The target is an acid phosphatase from a flowering plant (Mesangiospermae). Its binding site is a largely hydrophobic surface formed by one helix and the neighbouring strands and loops, with several basic side chains alongside.

Target sequence: MGRTWVFDVDETSLFNLPYFAKHGFGAEIFNPTLFYEWVDSAKGPALPATLMLYRKVISLGFKVVFLTGRTEAHRKGTEANLKWAGYPTWERLILRGASDSKSTAIAYKSNERKKLEEKYGYRIHGNIGDEWSDIIGTNIGNRTFKLPDPMYYVG

Starting design, a helical minibinder of 69 residues: SEEEIIELIALLQEFGALERSIAENGPDPKVVRRALEVLAQRKEVLGSDAEDDPRYFRRKKRKYERMLQ

All structures and binding outcomes here are computed predictions, with no measurements behind them. Each trial makes one swap in the incumbent, the best binder so far.

## Trial 1: I9M

Does I9M confer improved recognition of the target?

Result: No, predicted recognition worsens greatly. I9, in the binder's first helix, sits against target W5, L53 and F145. With methionine, the binder has no reliable placement. Both side chains are hydrophobic, so isoleucine's compact, branched shape probably matters.

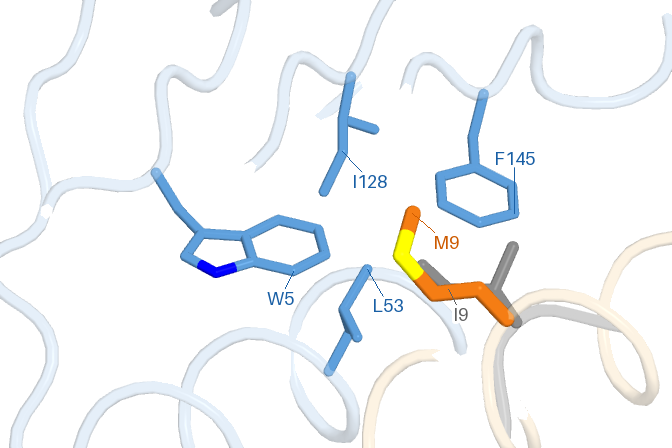
I9M beside target W5, L53, I128 and F145, with the old side chain gray, the new one orange and target residues blue. These views use one predicted model apiece and draw its polar contacts as dashes; the description keeps to bonds found in a majority of the models.

## Trial 2: R20W

How does R20W alter the way the binder recognises the target?

Result: Modelled recognition worsens sharply. Binder R20, further along the first helix, only grazes target D149, yet the variant cannot be docked convincingly. That faint contact hardly explains the loss, though a bulky, rigid ring may be difficult to accommodate.

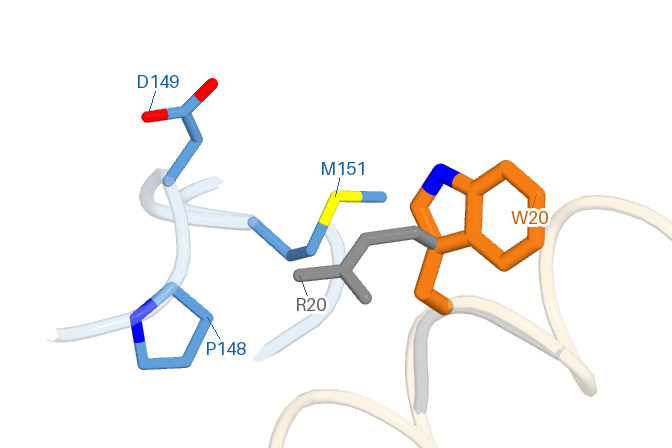
R20W, overlaid on the incumbent's pose, near target P148, D149 and M151.

## Trial 3: L8V

Can the L8V variant out-bind the incumbent?

Result: No, it is predicted to fall short. Binder L8 rests against target L53 and K56, whereas the variant's position is uncertain. Valine may be too short to reach them, and it also suits a helix less well.

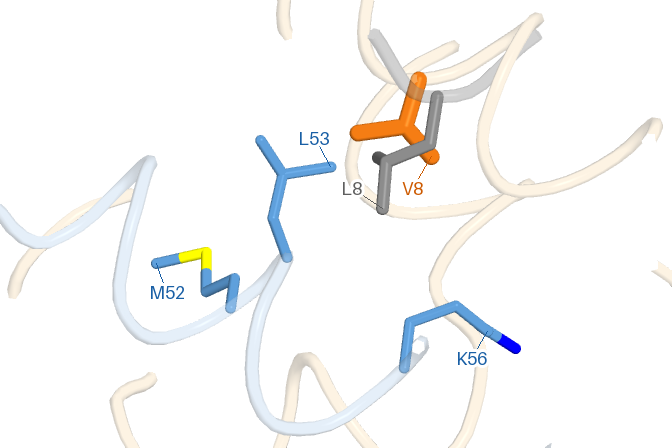
L8V with target M52, L53 and K56.

## Trial 4: I6L

What is the effect of I6L on binding to the target?

Result: Neutral: computed binding is essentially unaltered. Binder I6 contacts target W5, R143 and F145, while leucine keeps only F145. The lost contacts appear dispensable, but the swap is not kept.

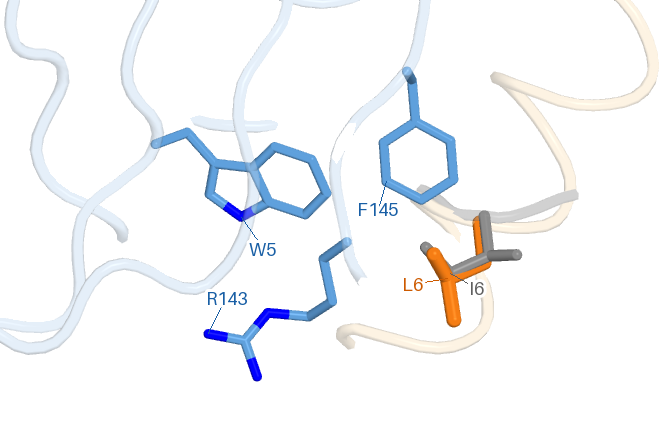
I6L with target W5, R143 and F145.

## Trial 5: I9V

What is the verdict on I9V: tighter, looser, or the same binding?

Result: Looser, by prediction. No dependable complex emerges. Valine keeps isoleucine's branching but is one carbon smaller, so it probably underfills the space between target W5, L53 and F145.

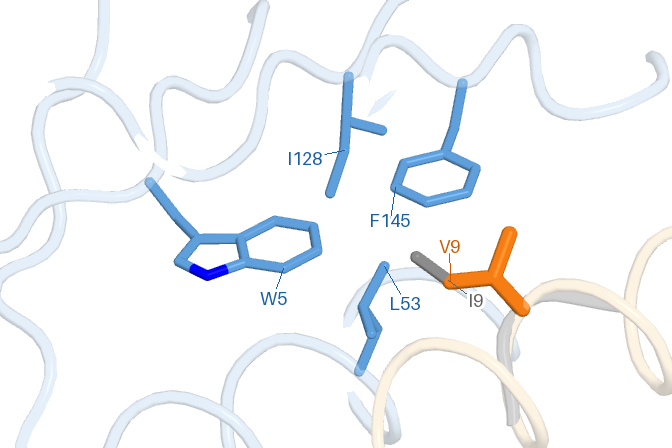
I9V with target W5, L53, I128 and F145.

## Trial 6: I9K

Does I9K sacrifice binding strength?

Result: Yes, much of the predicted strength is sacrificed. The binder finds no clear seat on the target. Lysine would bring a charge among target W5, L53 and F145, where shedding its surrounding water is likely to be costly.

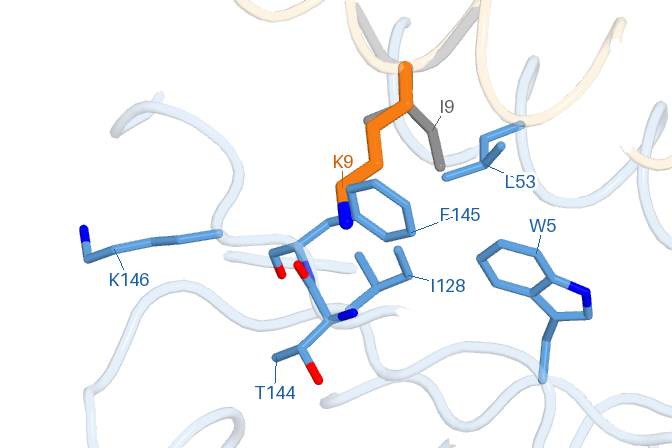
I9K, overlaid on the incumbent's pose, near target W5, L53, I128, T144, F145 and K146.

## Trial 7: I5S

Does I5S improve recognition of the target?

Result: No, computed recognition is far worse. Binder I5, one helical turn from I9, nestles among target W5, V57, L60 and F62. Small, polar serine presumably cannot cover this nonpolar patch, and the binding mode becomes uncertain.

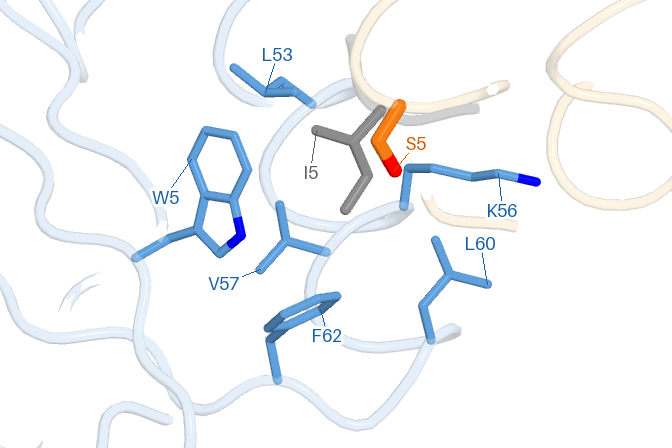
I5S, overlaid on the incumbent's pose, near target W5, L53, K56, V57, L60 and F62.

## Trial 8: Q13D

How does Q13D alter recognition of the target?

Result: Predicted recognition worsens severely. Q13, in the binder's first helix, hydrogen-bonds to the backbone of target K146. The variant yields no trustworthy arrangement. Aspartate is shorter and lacks glutamine's amide donor, so it probably cannot make that bond.

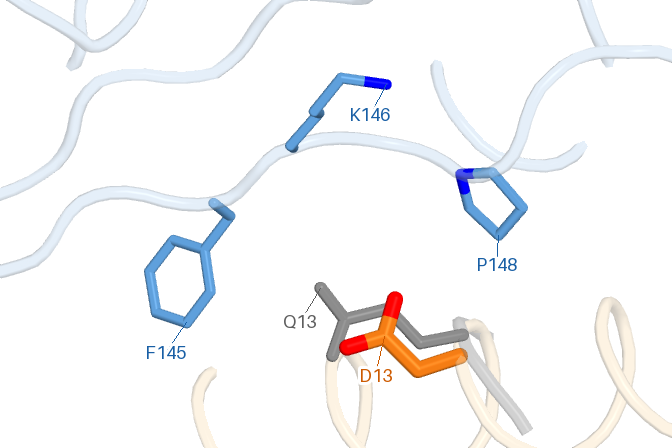
Q13D with target F145, K146 and P148.

## Trial 9: P29K

Can the P29K variant out-bind the incumbent?

Result: No, the prediction is roughly a tie. Neither proline nor lysine at this spot in the binder's second helix makes lasting contact with the target. The starting design remains the incumbent.

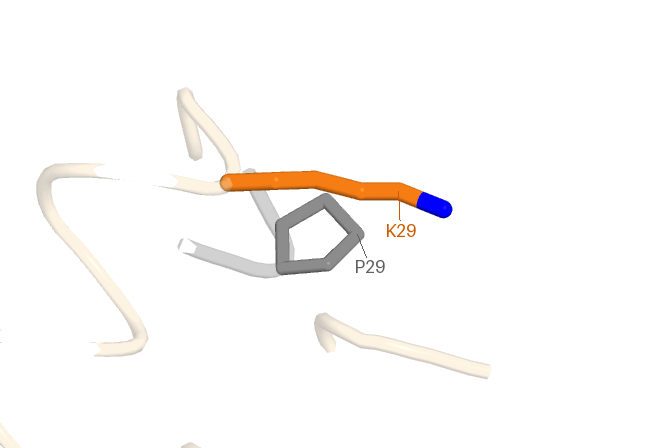
P29K, with no target residue near enough to draw.

## Trial 10: D49V

What effect does D49V have on binding?

Result: Favourable: predicted binding improves. D49, in the binder's third helix, forms a salt bridge with target K56 and a hydrogen bond with target S59. Valine instead leans against target R55 and K56, whose long hydrocarbon stems may suit a nonpolar neighbour. The backbone of binder L46 also gains a hydrogen bond to target K56, while binder E2 and I6 lose contact with target F62 and W5, respectively. D49V is carried forward.

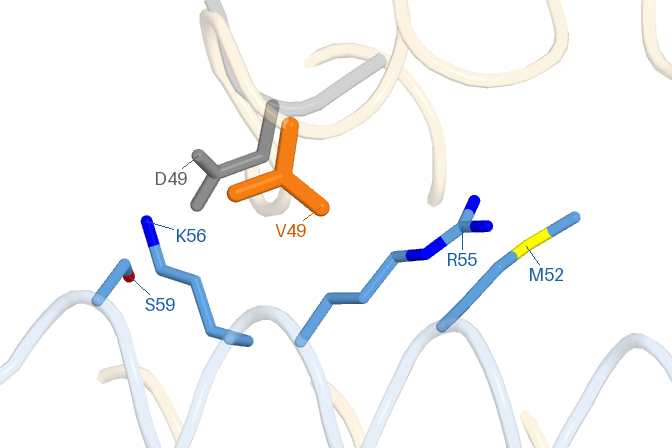
D49V with target M52, R55, K56 and S59.

## Trial 11: I9M

With V49 in the binder, does I9M give tighter, looser, or the same binding?

Result: Looser, as modelled. Methionine keeps isoleucine's contacts with target W5, L53 and F145 and adds I128. Binder E2 and L12 also pick up target F62 and L53, respectively, but binder Q13 loses its hydrogen bond to the target K146 backbone. The longer side chain may shift the helix, at a cost the extra contacts do not repay.

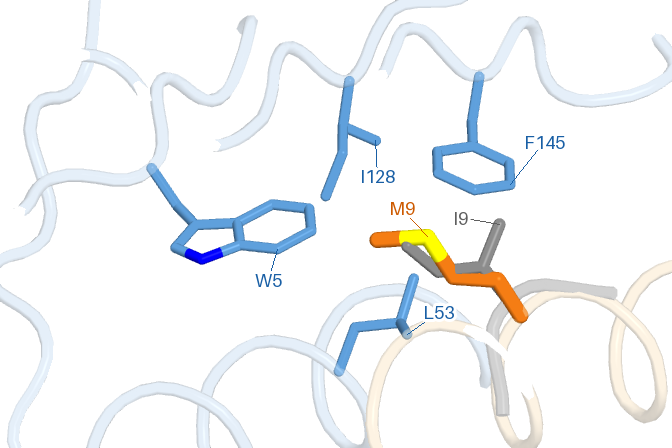
I9M with target W5, L53, I128 and F145.

## Trial 12: I5G

Does I5G sacrifice binding strength?

Result: Yes, expected strength falls steeply. Glycine removes the side chain that meets target W5, V57, L60 and F62, and may loosen the helix. As with serine, no well-defined complex results, suggesting that this position needs hydrophobic bulk.

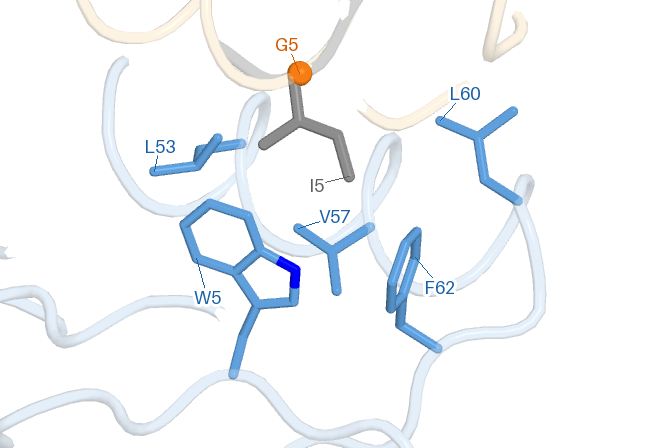
I5G, overlaid on the incumbent's pose, near target W5, L53, V57, L60 and F62.

## Trial 13: V45A

Does V45A confer improved recognition of the target?

Result: Yes, predicted recognition improves. This position in the binder's second helix hydrogen-bonds to target K56 through its backbone, before and after. Binder E4 gives up target K56, salt bridge included, and meets target L60. The contacts do not clearly explain the gain; alanine's stronger preference for helices may contribute. V45A joins the incumbent.

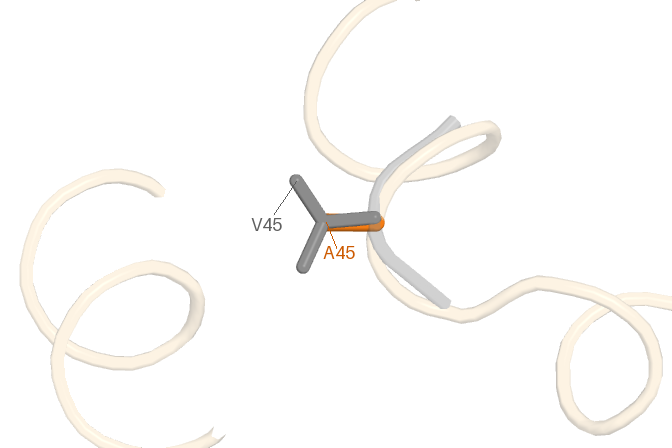
V45A, with no target residue near enough to draw.

## Trial 14: Y56W

How does Y56W alter the way the binder recognises the target?

Result: Computed recognition worsens. Y56, in the binder's fourth helix, lies against target M52. Tryptophan keeps that contact and adds target P48, so the contacts leave the decline unexplained. The larger ring may fit less comfortably.

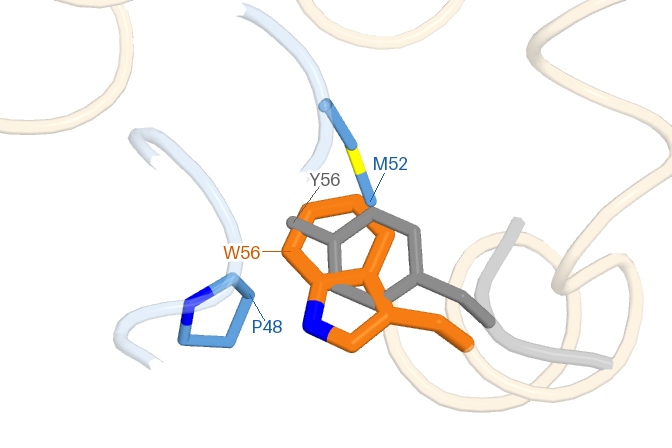
Y56W with target P48 and M52.

## Trial 15: D52E

Can the D52E variant out-bind the incumbent?

Result: No, they are predicted to be about level. At this position in the binder's third helix, either acid touches target R55 and forms a salt bridge with it. Extra length seems to add nothing, and D52 stays.

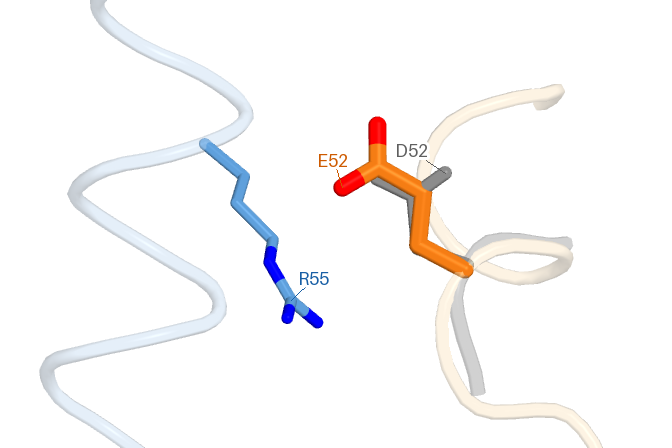
D52E with target R55.

## Trial 16: D53F

How does D53F affect binding to the target?

Result: Favourably: modelled binding improves. D53, in a binder loop, only brushes target R55. Phenylalanine settles against target L51, M52 and R55, and binder Y56 regains contact with target P48. The ring probably buries nonpolar surface that aspartate leaves exposed. D53F is kept.

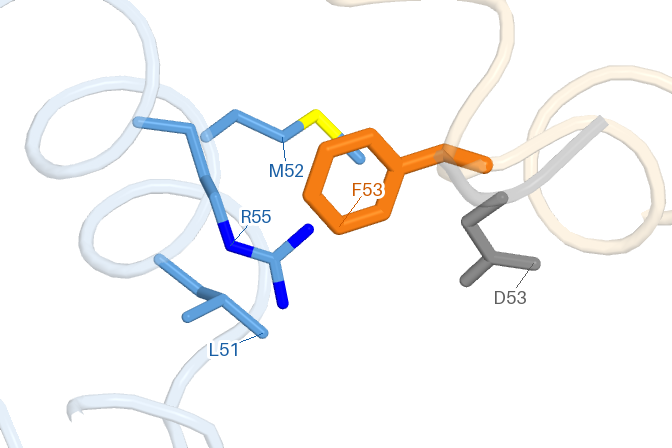
D53F with target L51, M52 and R55.

## Trial 17: A23I

What is the verdict on A23I: tighter, looser, or the same binding?

Result: About the same, by prediction. A23, in the binder's first helix, has marginal contact with target M151, and isoleucine holds no consistent contact. The added bulk apparently finds no partner, and A23 stays.

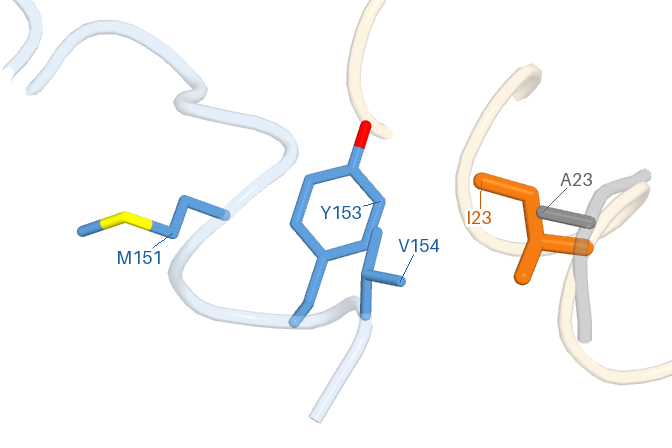
A23I with target M151, Y153 and V154.

## Trial 18: R20E

Does R20E sacrifice binding strength?

Result: No, predicted strength is roughly preserved. Binder R20 now rests on target M151, which glutamate scarcely reaches, while binder E4 recovers its salt bridge with target K56. Tolerance of the reversed charge suggests that R20W suffers from bulk or shape, although that trial uses an earlier incumbent. R20 stays.

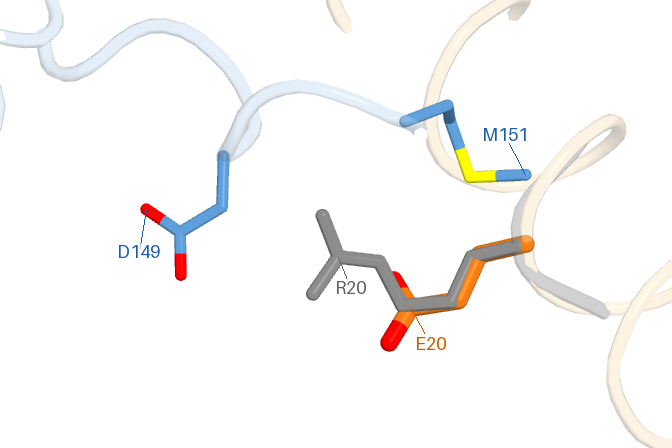
R20E with target D149 and M151.

## The best design

The final incumbent carries V45A, D49V and D53F. It is predicted to bind far better than the starting design, with a confidently modelled interface.

Final sequence: SEEEIIELIALLQEFGALERSIAENGPDPKVVRRALEVLAQRKEALGSVAEDFPRYFRRKKRKYERMLQ

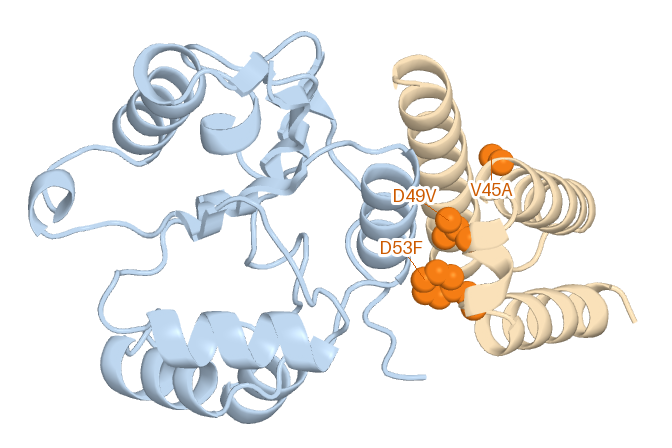
The whole final complex, with the target pale blue, the binder pale orange and side chains that differ from the start as orange spheres.

## What this target wants from a binder

The predictions favour isoleucines at binder positions 5 and 9, covering target W5, L53, V57, L60, F62 and F145. Leucine at 8 supports them, and glutamine at 13 reaches the target K146 backbone.

Along the target helix, they favour alanine at binder position 45, valine at 49 against target R55 and K56, and phenylalanine at 53 over target L51, M52 and R55. Either acid at binder position 52 pairs with target R55, and positions 6, 23 and 29 tolerate the swaps tried.

They disfavour serine or glycine at binder position 5, valine at 8, a shorter, longer or charged side chain at 9, aspartate at 13, and tryptophan at 20 or 56. A well-fitted side chain appears to matter more than additional contacts.